Target, DUF5301 domain-containing protein from Eubacterium: MTLFACGKKANPIILPQSSDVVSVDVIDGENTVNSSDKTWIDEVISGLSDSKQTNRESVQDSPHVNDYIRIEINSQTEKTTVFVYKDKGKFYIEQPYNGIYIIDSDLYKMFWELY
Starting binder, a nanobody, numbered sequentially along the chain: QVQLQESGGGLVQAGDSLRLSCTTSGSSTLFSDMGWFRQAPGEEREFGASIKLGGKPDYADSVKGRFTISRDNAKNTVYLQMNSLKAEDTAVYYCAAKAATLRATGGTFDYWGQGTQVTVSS

The predicted pose of the binder on its target:
Amino acid sequence: MTLFACGKKANPIILPQSSDVVSVDVIDGENTVNSSDKTWIDEVISGLSDSKQTNRESVQDSPHVNDYIRIEINSQTEKTTVFVYKDKGKFYIEQPYNGIYIIDSDLYKMFWELY
Amino acid sequence: QVQLQESGGGLVQAGDSLRLSCTTSGSSTLFSDMGWFRQAPGEEREFGASIKLGGKPDYADSVKGRFTISRDNAKNTVYLQMNSLKAEDTAVYYCAAKAATLRATGGTFDYWGQGTQVTVSS
Repeated sequence: MTLFACGKKANPIILPQSSDVVSVDVIDGENTVNSSDKTWIDEVISGLSDSKQTNRESVQDSPHVNDYIRIEINSQTEKTTVFVYKDKGKFYIEQPYNGIYIIDSDLYKMFWELY
Repeated sequence: QVQLQESGGGLVQAGDSLRLSCTTSGSSTLFSDMGWFRQAPGEEREFGASIKLGGKPDYADSVKGRFTISRDNAKNTVYLQMNSLKAEDTAVYYCAAKAATLRATGGTFDYWGQGTQVTVSS
């Protein structure tokens, strides 16, 4: 089987405006850290928004790697879920059934540093 | 505008216990790490202990087993419980904090208190 799915690029990442975000949960396994720090939330949303689409499809409920961080972005009316992980030396975010996106190591490390 | 205020230092005898507290104020800054460093006269400041927002502690070998770091995020406070104190623990103890940020800092603590003196007499 070829390694490439020659499909379309991922859909645009779906994120709330940072001004609408009440808090963010950062979840590593059973551990949860919650923050309402507006400066940090702005950095999170900005960093996630700067991600780059890939041609890889998200066709699963969670990433196919053993080690990932689940981010839940809580607005007043809805919750947005993003997964963050490292795979083969590169750093990704994934929105289930929406897309897989490349991010900088700095964003990945910012979440990892909490733990 | 961020201020770190230490308390709980003092003069004690070898074998005694002492609990330091450090409270942050003046900002809602998210600190990924909070901790304690110490500096004895004529020596370089050295790492003592730190604790992540998620609760994972880290200790210097010289204090492991005797000191316990803990953190109350609701009160923006970090504590250092120091048991079985020795004369060698005499130092100024500095509270330190590292903001969670996209800027790469190399693990550097960016915020520092003014220090509290701990003196252990034998």

All the structures and outcomes given here were computed; none was measured at the bench.

## Candidate 1: K52->N with G54->P

Under K52->N and G54->P, affinity for the target was predicted to go down sharply. Both residues sat in CDR2. In the starting design, the K52 side chain hydrogen-bonded to the backbone of target E113 and lay against E113, L114 and Y115, while G54 shared a backbone-to-backbone hydrogen bond with L114. Neither replacement could be placed reliably, so its new contacts are unknown. One likely factor is that asparagine lacks lysine's positive charge, which suited the acidic E113. The starting design remained the current lead.

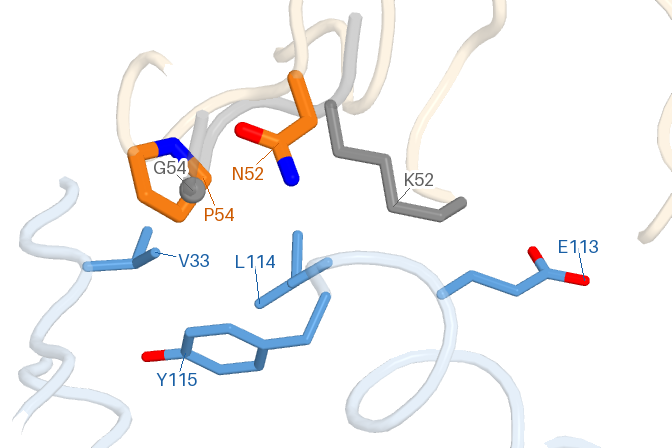
K52->N and G54->P beside target residues V33, E113, L114 and Y115, with the old side chains in gray, the new ones in orange and the target's in blue. Each close-up shows one of several predicted models, with close polar atoms joined by dashes; the discussion ignores those that don't recur across predictions.

## Candidate 2: L53->N with T101->I

What L53->N and T101->I did, basically, was reduce binding, and by a large predicted margin. L53, in CDR2, had rested on target V33; T101, in CDR3, had hydrogen-bonded to target E43. The computed pose was too uncertain to show what N53 and I101 did instead. Asparagine is polar, so it was probably a poor partner for the nonpolar V33, but the two swaps were not tested apart. The starting design stayed in front.

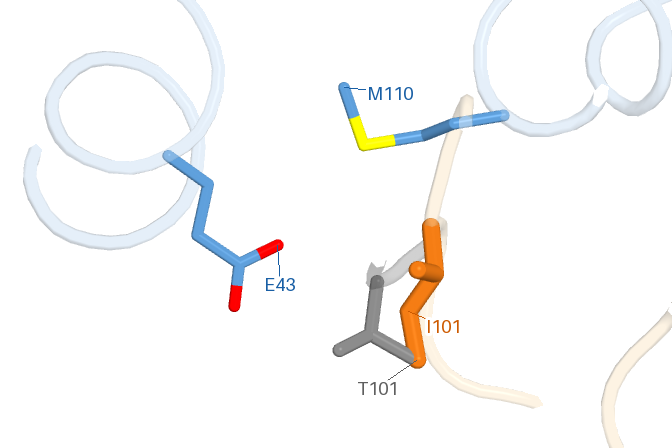
T101->I laid onto the earlier design's pose, near target residues E43 and M110.

## Candidate 3: S32->M with T101->S

Against the target, the S32->M and T101->S variant was predicted to perform worse than the current lead. S32, in CDR1, had made only light contact with target E113 and L114, and T101 in CDR3 had hydrogen-bonded to E43. The new side chains had no dependable placement. Serine can still hydrogen-bond as threonine does, whereas methionine gives up serine's polarity near the charged E113; that may have mattered, though the pair leaves it unproven. Neither swap was kept.

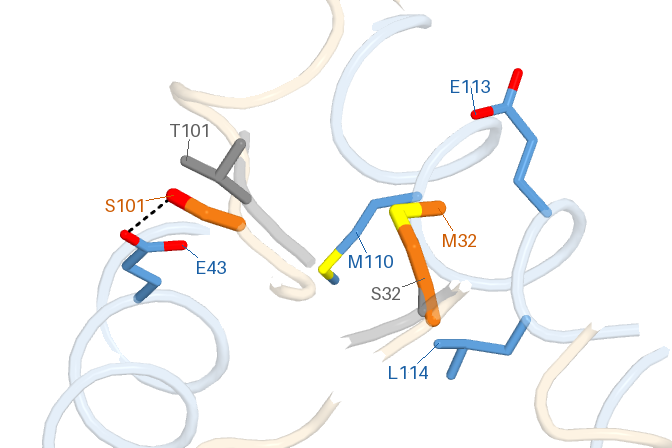
S32->M and T101->S with target residues E43, M110, E113 and L114.

## Candidate 4: L30->M with L102->K

With L30->M and L102->K, the overall complex seemed just as tightly bound, by prediction. M30, in CDR1, kept the contacts L30 had made with target S35, D37 and W40, kept the backbone hydrogen bond to D37, and added L114. In CDR3, residue 102 held its backbone hydrogen bond to E43. The leucine there had packed against E43, L107 and M110; the lysine covered D106, L107 and M110 and formed a salt bridge with D104. The new charge pairing may have offset the lost nonpolar contact. With no gain predicted, the starting design was retained.

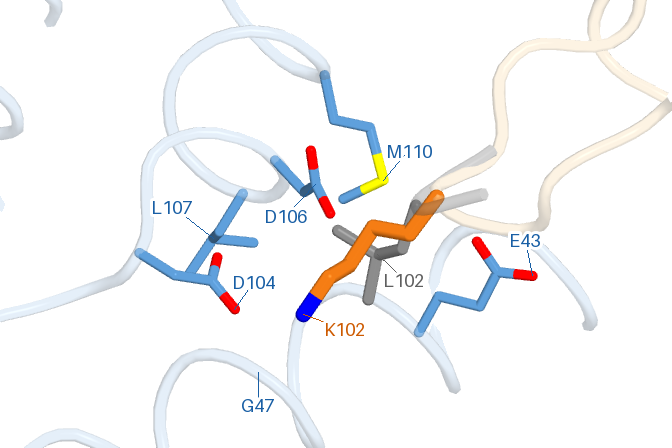
L102->K among target residues E43, G47, D104, D106, L107 and M110.

## Candidate 5: L30->A with S32->G

Under L30->A and S32->G, affinity for the target was predicted to go down by a large margin. Both swaps fell in CDR1. L30 had lain against target S35, D37 and W40 and formed a backbone hydrogen bond to D37; S32 had only brushed E113 and L114. No trustworthy pose emerged for the replacements. Alanine is much smaller than leucine and would be expected to cover less of W40, a plausible cause that the pairing could not confirm. The starting design was still the current lead.

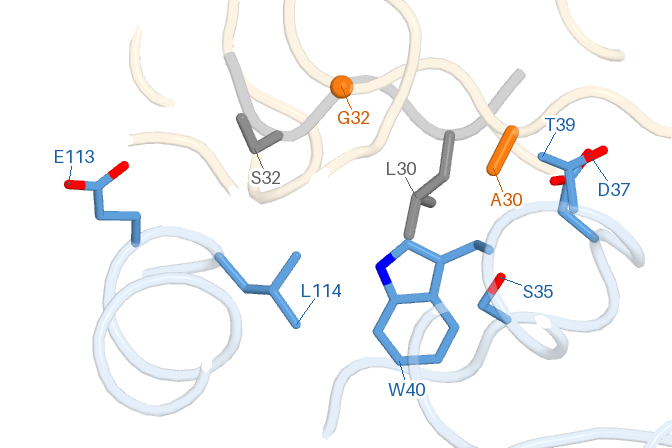
L30->A and S32->G near target residues S35, D37, T39, W40, E113 and L114.

## Candidate 6: L102->I with T105->V

What L102->I and T105->V did, basically, was boost binding, with a large predicted gain. Both lie in CDR3. I102 kept the backbone hydrogen bond to target E43 and packed against E43, D106 and L107, giving up M110. T105 had made no lasting contact, but V105 lay against D106, K109 and M110. Nearby, A100 gained a backbone hydrogen bond to W40 and G106 gained one to E113, while T101 exchanged its hydrogen bond to E43 for packing against the same residue. Valine's nonpolar side chain probably suited M110 better than threonine's, although the two swaps were never separated. Both were carried forward in a new current lead.

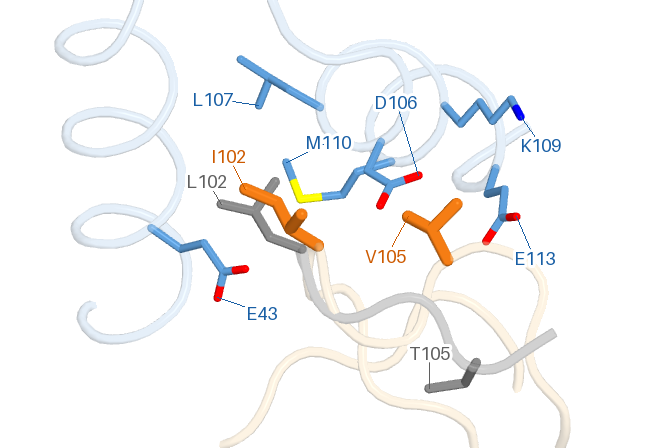
L102->I and T105->V with target residues E43, D106, L107, K109, M110 and E113.

## Candidate 7: S28->N with A100->Y

Against the target, the S28->N and A100->Y variant was predicted to perform far worse than the current lead. S28, in CDR1, had hydrogen-bonded to target D37, and A100, in CDR3, had made a backbone hydrogen bond to W40. What became of those contacts could not be read from the uncertain pose. Tyrosine is far bulkier than alanine, so crowding at position 100 is a reasonable suspicion, no more. The lead carrying I102 and V105 was unchanged.

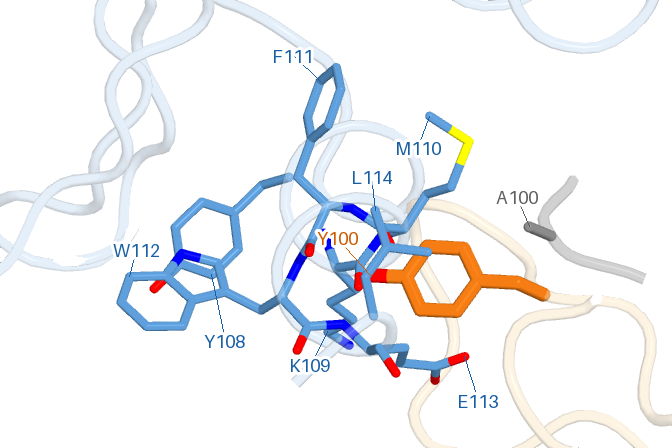
A100->Y laid onto the earlier design's pose, near target residues Y108 through L114.

## Candidate 8: T29->H with L30->D

With T29->H and L30->D, the overall complex seemed much more loosely bound, again by prediction. These CDR1 neighbors had played unequal parts: T29 only grazed target D37, while L30 packed against S35, D37 and W40. The modelled pose was not firm enough to assign contacts to H29 or D30. Aspartate would bring a negative charge close to the equally negative D37, which probably hurt. Neither swap was adopted.

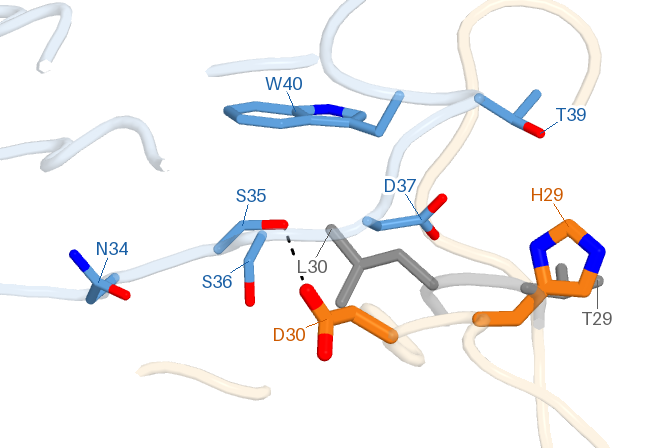
T29->H and L30->D with target residues N34, S35, S36, D37, T39 and W40.

## Candidate 9: T29->P with S32->L

Under T29->P and S32->L, affinity for the target was predicted to go down heavily. This time the pose could be read. P29 lost the slight contact T29 had made with target D37, while L32 packed against E113 and L114, where S32 had made only light contact. Elsewhere in the binder, S28 lost its hydrogen bond to D37, A100 its backbone hydrogen bond to W40, and T101 its packing against E43. The added nonpolar contact at position 32 apparently did not repay those losses. The current lead stood.

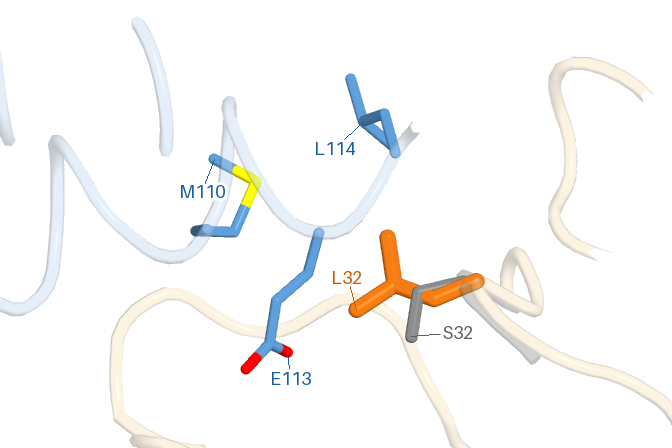
S32->L beside target residues M110, E113 and L114.

## Candidate 10: T29->Y with G106->S

What T29->Y and G106->S did, basically, was reduce binding, according to the prediction. Y29, in CDR1, touched target D37 as lightly as T29 had. In CDR3, S106 lost the backbone hydrogen bond that G106 had made to E113. A100 also lost its backbone hydrogen bond to W40, and V105 no longer packed against D106 or K109. The lost contacts clustered in CDR3, which points toward G106->S without proving it the cause. Both swaps were dropped.

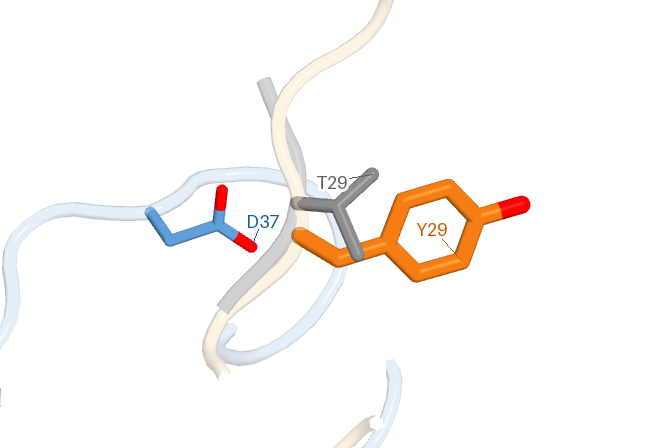
T29->Y near target residue D37.

## Candidate 11: S32->P with K98->L

Against the target, the S32->P and K98->L variant was predicted to perform far worse than the current lead. K98, in CDR3, had formed a salt bridge with target E113, and S32, in CDR1, had touched E113 and L114 lightly. Neither new residue had a settled position. Leucine has no charge, so it cannot replace that salt bridge, and this loss probably contributed. The lead did not change.

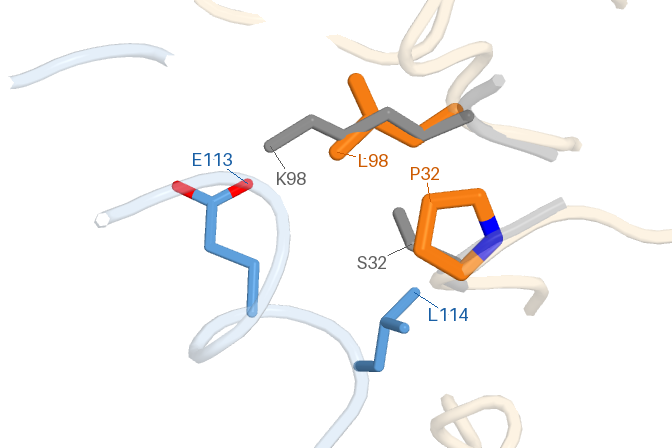
S32->P and K98->L laid onto the earlier design's pose, near target residues E113 and L114.

## Candidate 12: A100->L with I102->R

With A100->L and I102->R, the overall complex seemed far more loosely bound in the prediction. Both swaps were in CDR3. A100 had given a backbone hydrogen bond to target W40; I102 had given one to E43 and packed against E43, D106 and L107. The replacement contacts could not be determined. Leucine is larger than alanine, so bulk at position 100 may again have been a problem. Charge at position 102 was a less secure explanation, since lysine had been tolerated there earlier in a different pairing. The current lead was kept.

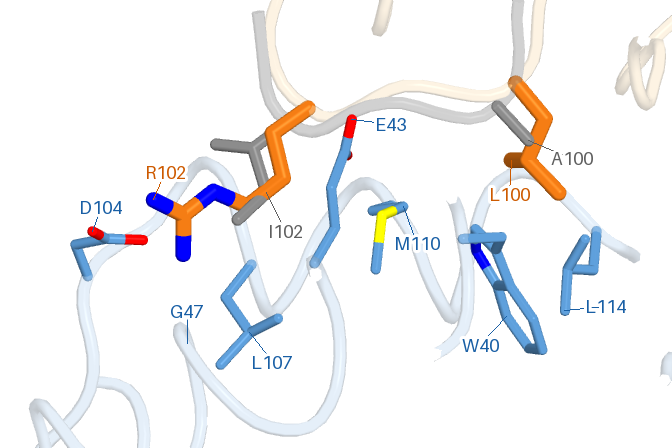
A100->L and I102->R with target residues W40, E43, G47, D104, L107, M110 and L114.

## Candidate 13: T29->V with R103->S

Under T29->V and R103->S, affinity for the target was predicted to go up. The visible contacts hardly moved: V29, in CDR1, still made slight contact with target D37, and S103, in CDR3, still made slight contact with E43, as T29 and R103 had. These contacts do not explain the gain, and the two swaps were not tested separately. Both were carried forward, joining I102 and V105 in the new current lead.

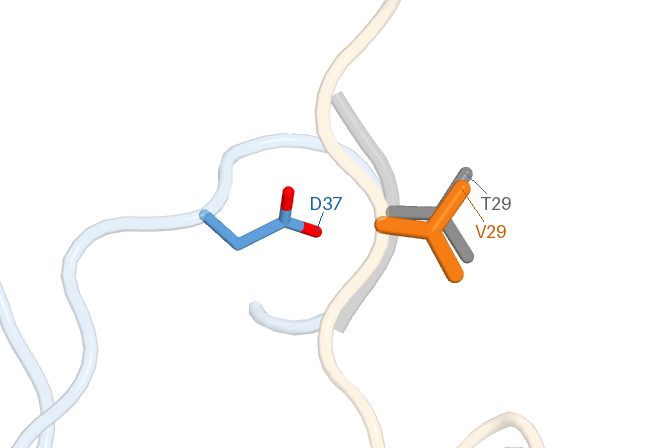
T29->V near target residue D37.

## Candidate 14: S32->F with V105->I

What S32->F and V105->I did, basically, was reduce binding, with a large predicted drop. S32 had made light contact with target E113 and L114 from CDR1, while V105 had packed against K109 and M110 from CDR3. No reliable contacts could be assigned to F32 or I105. Phenylalanine replaces a small polar side chain with a large nonpolar one beside charged E113, a possible source of trouble. Isoleucine's share remained unresolved, and V105 stayed in the lead.

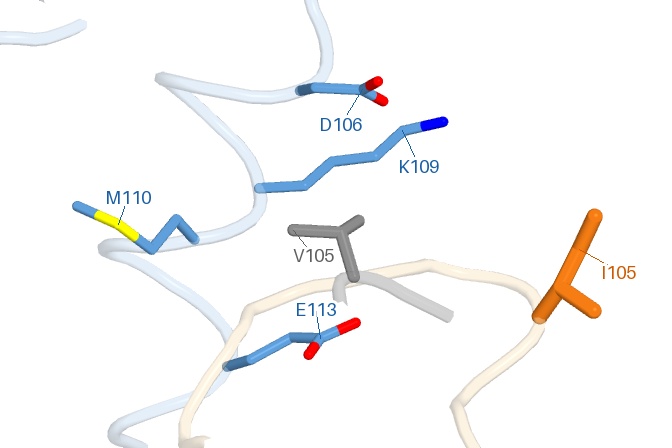
V105->I laid onto the earlier design's pose, near target residues D106, K109, M110 and E113.

## Candidate 15: L53->A with T101->S

Against the target, the L53->A and T101->S variant was predicted to perform better than the current lead. In CDR2, A53 kept the contact with target V33, added packing against L114 and formed a backbone-to-backbone hydrogen bond with L114. S101, in CDR3, touched E43 and M110 as lightly as T101 had. L30 gained a backbone hydrogen bond to D37 and contact with L114, but no longer packed against D37. S28 lost its hydrogen bond to D37, and A100 its backbone hydrogen bond to W40. Alanine is small yet still nonpolar, which probably suited V33 and L114. Both swaps entered the new current lead.

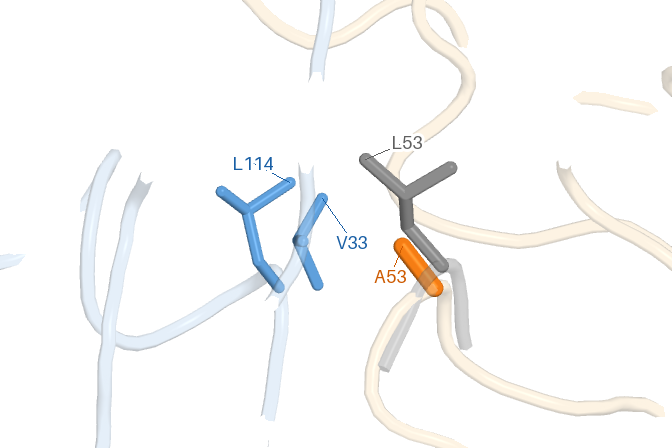
L53->A with target residues V33 and L114.

## Candidate 16: K52->Y with A53->E

With K52->Y and A53->E, the overall complex seemed much more loosely bound, as predicted. K52 had hydrogen-bonded through its side chain to the backbone of target E113 and packed against L114 and Y115. Its CDR2 neighbor A53 had packed against V33 and L114 and shared a backbone-to-backbone hydrogen bond with L114. The new arrangement was unclear. Glutamate would set a charge against nonpolar V33 and L114, a likely mismatch, though K52->Y could also have contributed. K52 and A53 were retained.

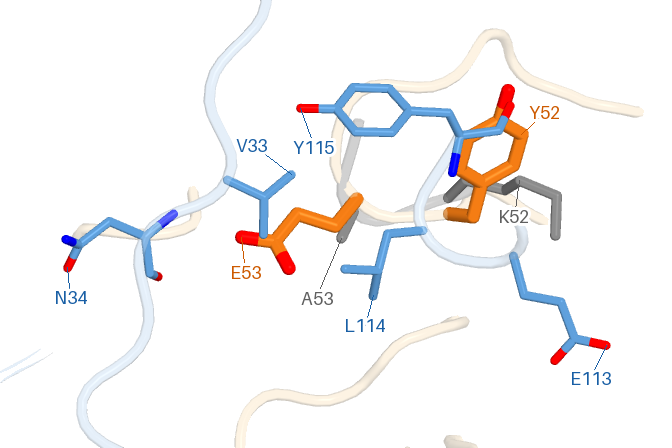
K52->Y and A53->E laid onto the earlier design's pose, near target residues V33, N34, E113, L114 and Y115.

## Candidate 17: K52->L with A53->S

Under K52->L and A53->S, affinity for the target was predicted to go down by a wide margin. The same two CDR2 positions were involved, with the same starting contacts: K52 on E113, L114 and Y115 of the target, A53 on V33 and L114. Once more, the new contacts could not be resolved. Leucine's side chain cannot hydrogen-bond, so it could not preserve lysine's link to the E113 backbone. Serine's separate effect is unknown. The current lead held.

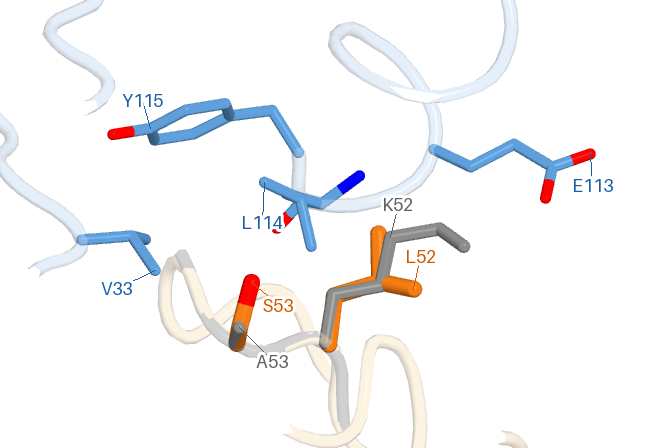
K52->L and A53->S laid onto the earlier design's pose, near target residues V33, E113, L114 and Y115.

## Candidate 18: L30->I with K52->S

What L30->I and K52->S did, basically, was reduce binding, and the predicted loss was large. L30, in CDR1, had packed against target S35, W40 and L114 and made a backbone hydrogen bond to D37. K52, in CDR2, had held the E113 backbone and packed against L114 and Y115. Neither substitute had a dependable pose. Serine is much shorter than lysine and uncharged, so it probably could not fill the same role; whether isoleucine also did harm was not isolated. Neither swap was accepted.

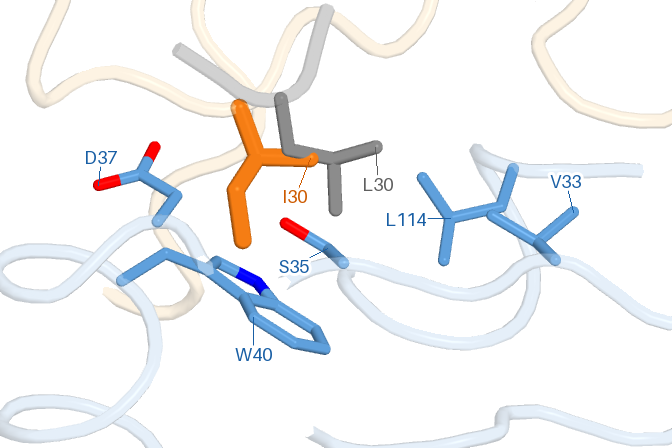
L30->I laid onto the earlier design's pose, near target residues V33, S35, D37, W40 and L114.

## The best design

The best design overall was the lead established by L53->A with T101->S, which also carried T29->V, L102->I, R103->S and T105->V. It was predicted to bind far more strongly than the starting design.

Final binder: QVQLQESGGGLVQAGDSLRLSCTTSGSSVLFSDMGWFRQAPGEEREFGASIKAGGKPDYADSVKGRFTISRDNAKNTVYLQMNSLKAEDTAVYYCAAKAASISAVGGTFDYWGQGTQVTVSS

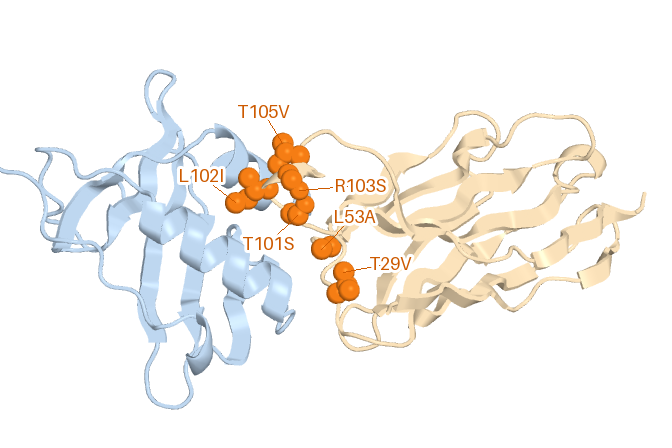
The whole final complex, with the target in pale blue, the binder in pale orange and the side chains that differ from the start as orange spheres.

## What this target wants from a binder

The predictions favored a positive, nonpolar and compact mix, each in its place. Lysine at 52 served the E113 backbone, L114 and Y115; asparagine, tyrosine, leucine and serine all accompanied large losses. Lysine at 98 paired with acidic E113, and its one replacement, leucine, also fared badly in company.

Position 30 favored leucine against S35, W40 and L114. Methionine held level in its pairing, while alanine, aspartate and isoleucine appeared in much weaker ones. Position 53 favored small, nonpolar alanine near V33 and L114; polar or charged replacements are best avoided there.

In CDR3, isoleucine at 102 and valine at 105 covered the helix around D106, L107, K109 and M110. Their shared gain cannot be divided between them. Lysine at 102 was tolerated in one pairing, so charge there is not clearly excluded, although arginine came with a large loss.

Keeping glycine at 54 and 106 was the safer choice, as both supplied backbone hydrogen bonds, to L114 and E113 respectively. Alanine at 100 was preferable to bulky tyrosine or leucine, and serine at 32 to any of its five tested replacements. Valine at 29 and serine at 101 and 103 were compatible with the best design, but their own contributions remain unknown. Since every candidate combined two swaps, these are leanings, best checked one swap at a time.